Side-chain edits to a minibinder against TusB

The target was TusB from Methylomonas, a subunit of a sulfurtransferase complex. The site was a largely hydrophobic surface of helices and neighbouring strands, bordered by acidic residues.

Target sequence: MLHLLSQLPLQAEVFARMAPGDDIVLLDATVCGALRGHQDNRLLQQVMARACQVYAMRDMVEAYGLQAGRLLPGVEPIDYAGLVELTVKHPAIHSWC

Starting sequence of the 81-residue binder: SRKEVAEIFRDLNNIADITAGNPEFSNKLFIAAFERLLKGDYSSEAIRLILSYAEKQLPSALPEFRKKFEELYEKFMKKLS

Co-folded model of the target and the binder:
Amino acid sequence: MLHLLSQLPLQAEVFARMAPGDDIVLLDATVCGALRGHQDNRLLQQVMARACQVYAMRDMVEAYGLQAGRLLPGVEPIDYAGLVELTVKHPAIHSWC
Amino acid sequence: SRKEVAEIFRDLNNIADITAGNPEFSNKLFIAAFERLLKGDYSSEAIRLILSYAEKQLPSALPEFRKKFEELYEKFMKKLS
Repeated sequence: MLHLLSQLPLQAEVFARMAPGDDIVLLDATVCGALRGHQDNRLLQQVMARACQVYAMRDMVEAYGLQAGRLLPGVEPIDYAGLVELTVKHPAIHSWC
Repeated sequence: SRKEVAEIFRDLNNIADITAGNPEFSNKLFIAAFERLLKGDYSSEAIRLILSYAEKQLPSALPEFRKKFEELYEKFMKKLS
């Protein structure tokens, strides 16, 4: 499943519903939750330890003034072509407002 | 195939609706989808469906993206001839 997150704070109950092989895309303000030292890094680390991949939209990371080197290790910046490929990879897409 | 095209755009329309009408995000996402589809080899039926989605984007396209949508539209039109 592909999961889209757009609001902070990240909620543990949302991540508890994610399964191995799921992909997560951070949109808008949630890219800040991937900045090293943010309180929500712990949830991202836990889901990645369960074989999920976390992505952050590159243009949104840049819009918040973040450098890719400041992102939590394991979080991958992606562009819009990458997002389209994730939508093709997954038959189901869920947004967590 | 036409089915594959329809599934791609169904998913993109749902994503665009969920992002509460962020037109820059929507324009960039649809452009990326069209660029991906240009690399494929599709039937005339599938290309006509792609053209119909491109036509739907033009009226609401932000000025900075309008030329890109028009260029993509023309490229798909050339594939019909």

All structures and binding effects here were computed, not measured, and may be mistaken.

At the start, the binder's first helix laid I8, D11, I15 and I18 across target V88, I93, L4 and S95. Its second helix covered the region around target Y80, with salt bridges from binder K28 to target D59 and from binder R36 to target E85. Each step edited the best binder so far, the template, and was compared with it.

The first step made L29A and A32P in the second helix. The leucine had rested against target Y80 and L83, the alanine against Y80. The modelled interaction got stronger, and this became the template. The binder shifted: A29 only grazed the target, while P32 met target Y80, A81 and V84. Binder N14, I15 and I18 reached target I93, T87 and L4 respectively, while I8, D11 and I15 lost their earlier packing. A smaller residue at 29 may have let the helices settle differently.

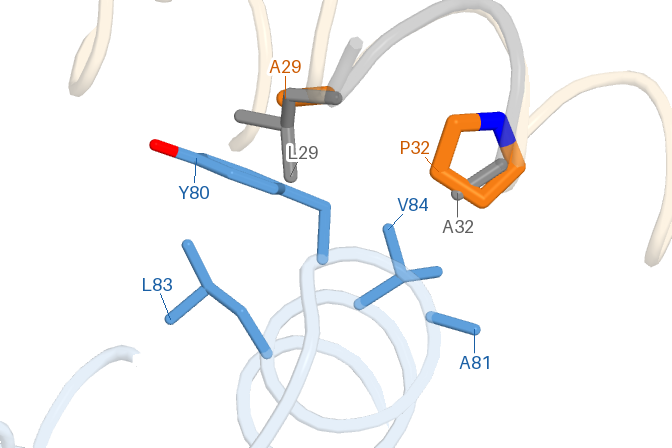
L29A and A32P near target Y80, A81, L83 and V84, with old side chains gray, new ones orange and target residues blue. Throughout, dashed lines are the polar contacts of just the one model drawn; a bond that most other predictions lack is treated as absent in the text.

Next came R10I and F25Y. Binder R10 had no steady partner, whereas F25 lay against target L27, Y80 and L83. The variant ranked far worse, and the model could not place it reliably. The added hydroxyl may have suited that greasy patch poorly, though its effect was not isolated.

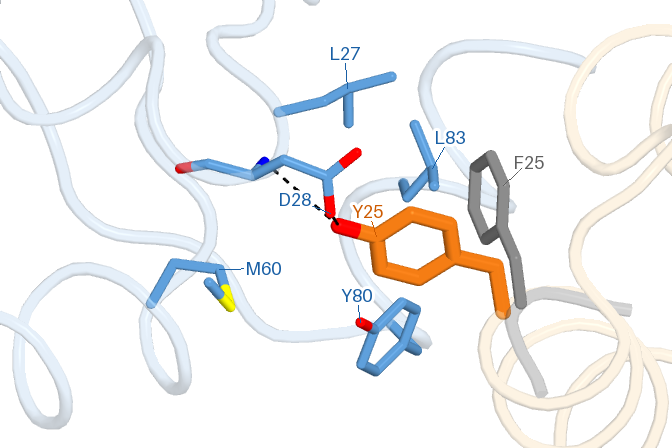
F25Y among target L27, D28, M60, Y80 and L83.

The third step combined R2N, A29L and Y73R. Of the old residues, only A29 even brushed the target, at Y80 and V84. This design came out behind in the prediction. N2 and R73 stayed out of contact, L29 regained target Y80 and L83, and the first helix recovered its starting contacts. That suggested the bulk at 29 helped set the pose.

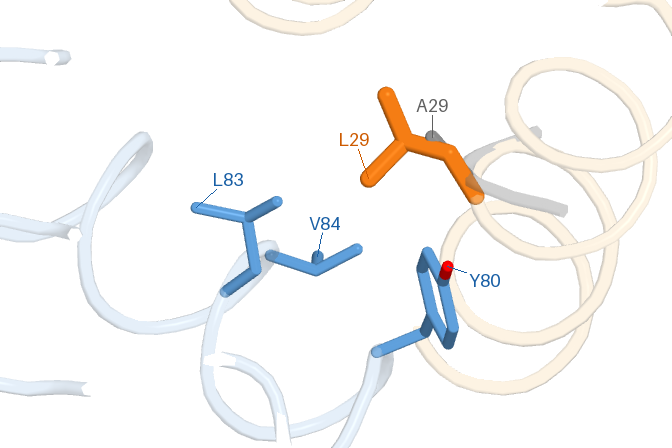
A29L beside target Y80, L83 and V84.

Step four paired I15V with F25Y, replacing residues that touched target T87 and the L27, Y80 and L83 patch respectively. By the model, it was much less likely to bind. No dependable pose emerged, so contacts could not explain the loss, although tyrosine at 25 was again a suspect.

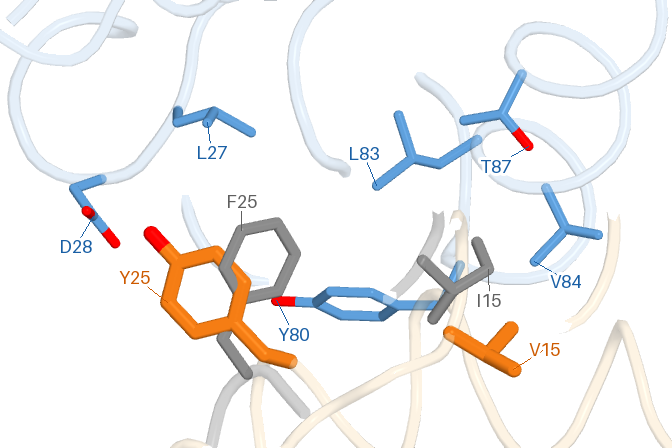
I15V and F25Y laid onto the template's pose, near target L27, Y80, L83 and T87.

I15R and I18L then replaced the first-helix isoleucines that met target T87 and L4. The result ranked far worse, with its placement uncertain. A long, charged arginine was plausibly hard to accommodate on this mostly nonpolar surface.

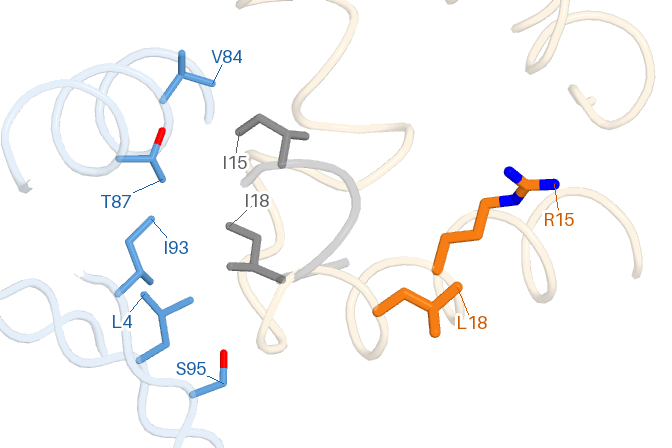
I15R and I18L laid onto the template's pose, near target L4, T87 and I93.

Step six made D11N and I15V. The aspartate had skimmed target V88, and the isoleucine had leaned on T87. The modelled interaction got much weaker. N11 hydrogen-bonded to the backbone of target T87 and contacted I93, but V15 hardly reached target L4 and L83. Lost packing from the shorter valine may have outweighed the new bond.

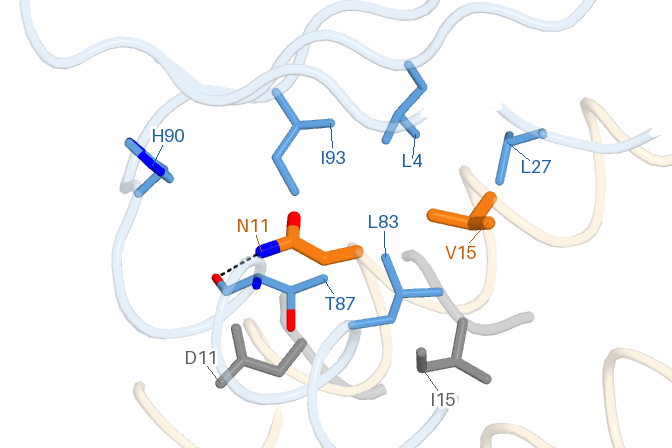
D11N and I15V near target L4, L83, T87 and I93, with the old binder laid onto the new pose.

The seventh step tried I18L and A29L, where I18 had met target L4 and A29 had grazed Y80 and V84. It was predicted to bind more weakly. L18 touched target L4 and S95, and L29 touched Y80 and L83. As in step three, the pose shifted, parting binder N14 from target I93 and binder F25 from target L83, which again pointed to leucine at 29.

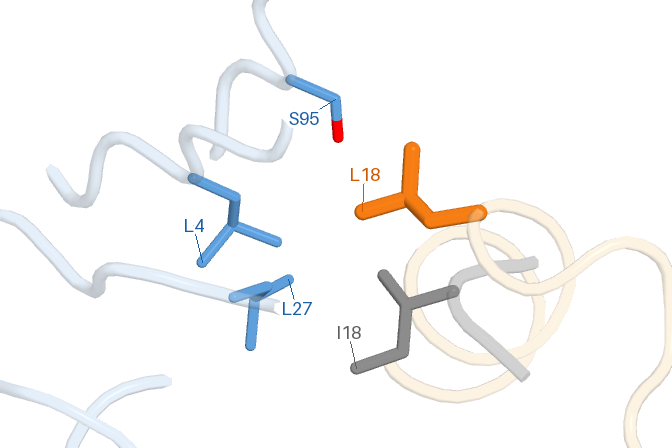
I18L near target L4, L27 and S95, with the old binder laid onto the new pose.

Step eight brought F9S, D11N and P32A. F9 had no stable contact, D11 lightly touched target V88, and P32 sat against Y80, A81 and V84. The design came out ahead in the prediction, and all three edits entered the template. N11 hydrogen-bonded to both backbone and side chain of target T87, while A32 kept Y80. Binder R10 now lay against target P91, N14 bonded to that proline's backbone, and F25 reached target M60, although I15 left T87. Asparagine can donate hydrogen bonds where aspartate cannot, and alanine suits a helix better than proline. Either could have helped, but no edit was tested alone.

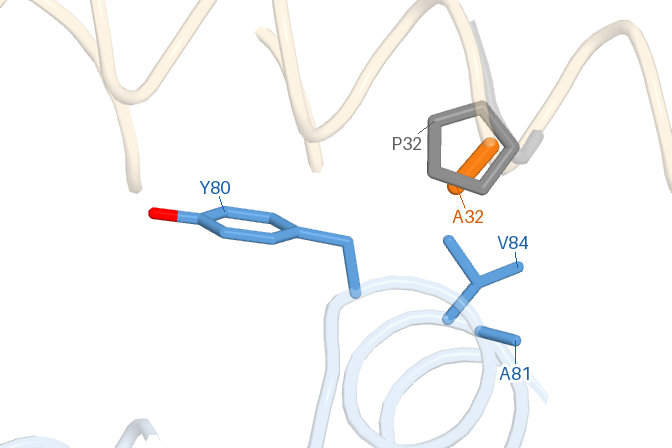
P32A beside target Y80, A81 and V84.

On this template, R10H, I18E and F25M changed the residues touching target P91, L4 and the patch around L27, respectively. The variant fell far behind in the prediction and had no trustworthy pose. Placing glutamate's charge against target L4 was one plausible cost, and losing the aromatic ring another.

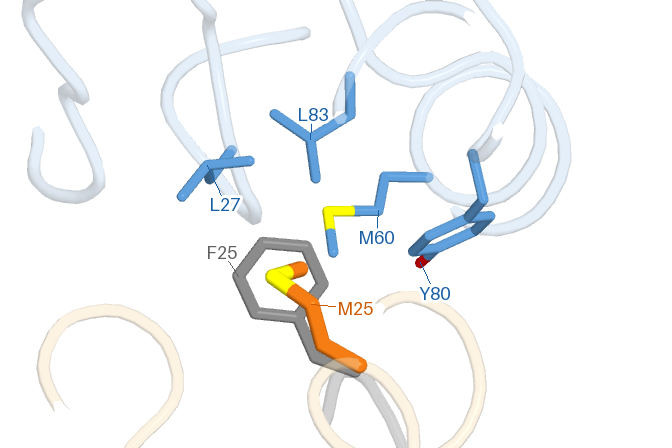
F25M laid onto the template's pose, among target L27, M60, Y80 and L83.

Step ten made N11H and A32H, where N11 had bonded to target T87 and A32 had sat against Y80. Binding became much less likely by the model, which found no convincing arrangement. Histidine may have been too large at 32, or unable to reproduce the amide's bonds at 11.

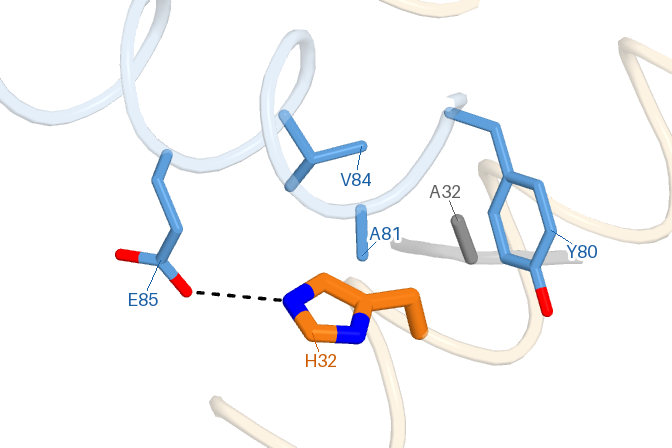
A32H near target Y80, A81, V84 and E85.

N22H and A29E followed. N22, in a binder loop, had just reached target D28, and A29 had brushed Y80 and V84. This pair ranked far worse, leaving the pose unresolved. Glutamate probably brought unwelcome size and charge to a position facing hydrophobic residues.

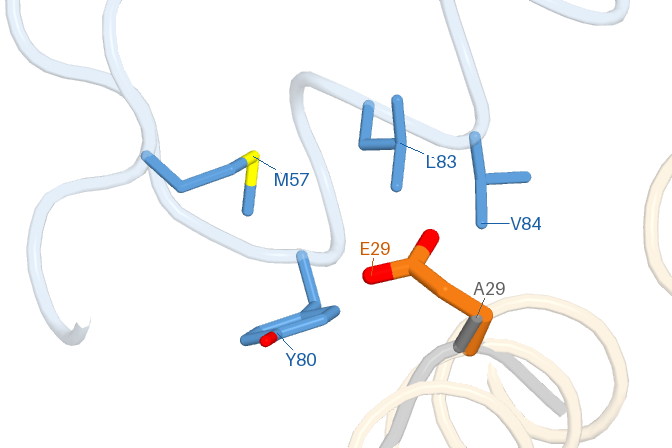
A29E laid onto the template's pose, near target M57, Y80, L83 and V84.

The twelfth step was N14L with K28Y. N14 had bonded to the backbone of target P91 and touched I93, while K28 had paired with D59 and lain along Y80. The modelled interaction weakened. L14 and Y28 kept the packing but lost the hydrogen bond and salt bridge. Binder N11 also lost its bond to the target backbone, and new bonds from R10 to the backbone of target H90 and P91 apparently did not compensate.

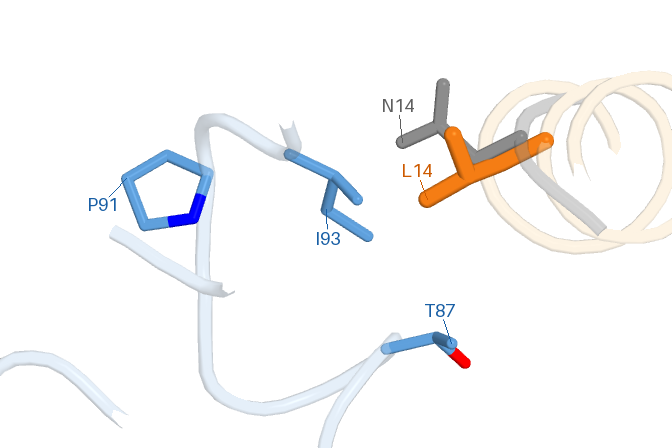
N14L beside target T87, P91 and I93.

Step thirteen made F25Y, K28R and R36N. F25 had covered target L27, M60, Y80 and L83, while K28 and R36 had bridged to D59 and E85. Predicted binding was much weaker. Y25 hydrogen-bonded to target D28 and kept only Y80 of its former partners. R28 touched target Y80 without the salt bridge, and N36 scarcely reached V84. The new bonds seemed a poor exchange for hydrophobic packing and charge pairing.

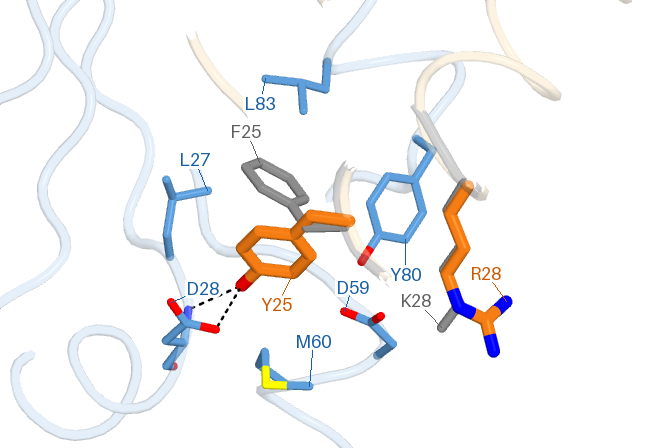
F25Y and K28R near target L27, D28, D59, M60 and Y80.

Then F25D and R36I replaced the ring on that same patch and the arginine against target E85 and V88. The design ranked far worse. D25 hydrogen-bonded to target Y80 but sat near the like charge of D28, and I36 met A81 and V84 with no salt bridge. Repulsion likely contributed, as did the loss of bonds from binder N11 and N14 to the target backbone.

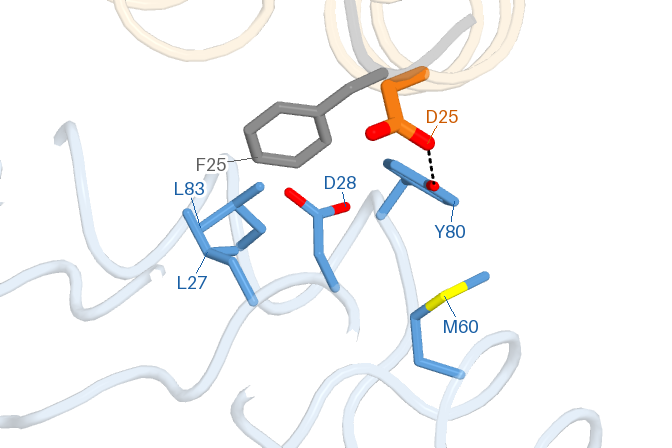
F25D among target L27, D28, M60, Y80 and L83.

Step fifteen combined F25K and K28Y, changing that ring again along with the partner of target D59. It came out behind in the prediction. K25 formed a salt bridge with target D28, and both new residues touched Y80, but the D59 bridge and the asparagines' bonds to the target backbone disappeared. Complementing D28 may explain why this loss was milder than the others involving position 25.

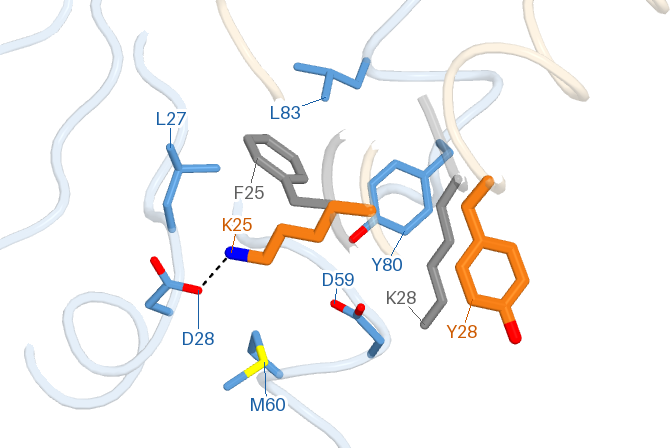
F25K and K28Y near target D28, D59, M60 and Y80.

K28F, A33H and R36Q next altered the second-helix partners of target D59, V84 and E85. The model judged this variant much less likely to bind and could not settle on its position. Both positive charges were gone, and histidine may have crowded target V84.

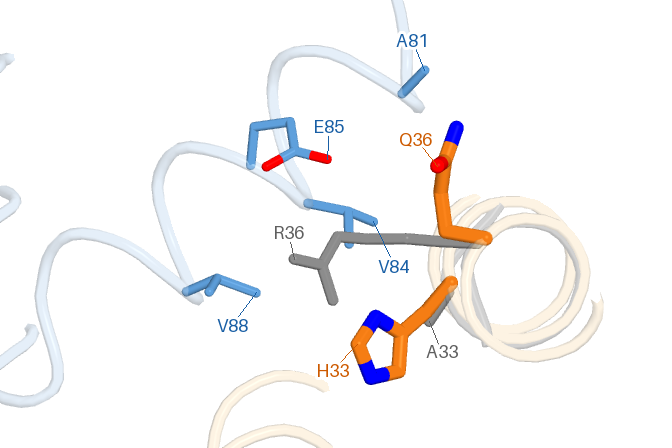
A33H and R36Q laid onto the template's pose, near target A81, V84, E85 and V88.

Step seventeen made N11Y, N14S and R36H, at residues that had bonded to target T87, P91 and E85. It ranked far worse, with no reliable complex to inspect. Presumably the replacements, though all capable of hydrogen bonding, lacked the reach or geometry of the originals.

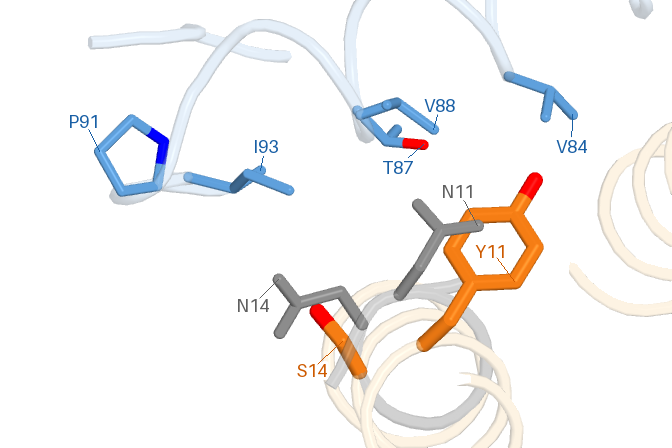
N11Y and N14S near target T87, V88, P91 and I93.

Step eighteen joined N22K, K28Y and R36K. N22 had grazed target D28, while K28 and R36 had paired with D59 and E85. The design was predicted to bind more weakly. K22 gained a salt bridge to target D28, but Y28 and K36 merely rested against Y80 and E85. The new bridge apparently could not replace those lost, even with a positive charge retained at 36.

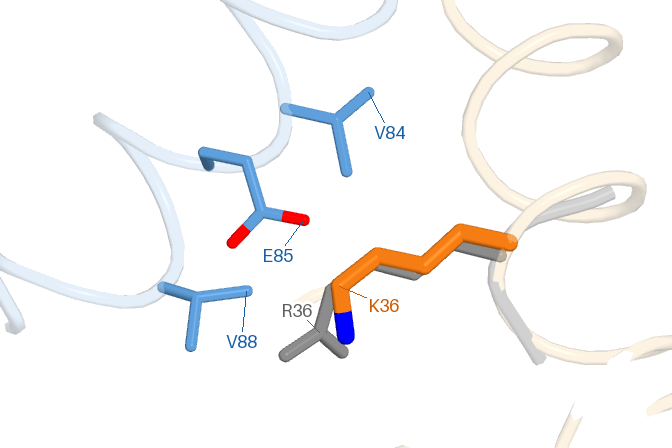
R36K beside target V84, E85 and V88.

The best design overall was the template from step eight, which ranked far better than the start and had a confidently predicted interface. It carried F9S, D11N and L29A, with position 32 back at alanine.

Final sequence: SRKEVAEISRNLNNIADITAGNPEFSNKAFIAAFERLLKGDYSSEAIRLILSYAEKQLPSALPEFRKKFEELYEKFMKKLS

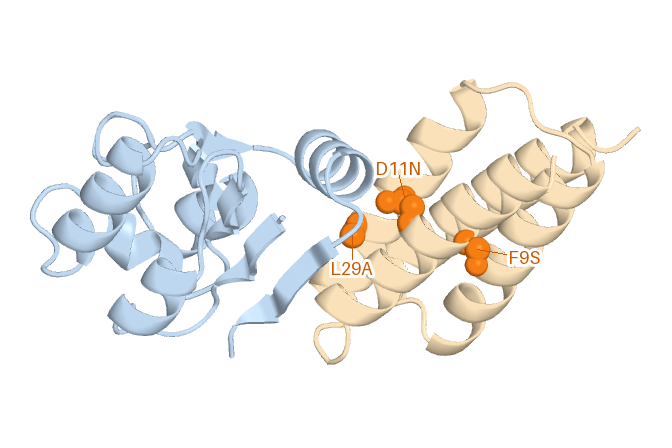
The whole final complex, with the target pale blue, the binder pale orange and side chains that differ from the start as orange spheres.

Because edits always came in groups, the lessons for single positions remained inferences. On the binder's first helix, the predictions favored asparagines at 11 and 14, bonding to target T87 and the P91 backbone, with R10 against P91, isoleucine retained at 15, and I18 against target L4. On the second, they favored phenylalanine at 25 over target L27, M60, Y80 and L83, and small alanines at 29, 32 and 33 facing Y80 and V84. Binder K28 and R36 supplied the salt bridges to target D59 and E85. The predictions went against designs with bulk at the alanine positions, polar or charged groups at 15, 18 or 25, or a shorter side chain at 15, and against those that gave up the salt bridges, even when the charge was kept.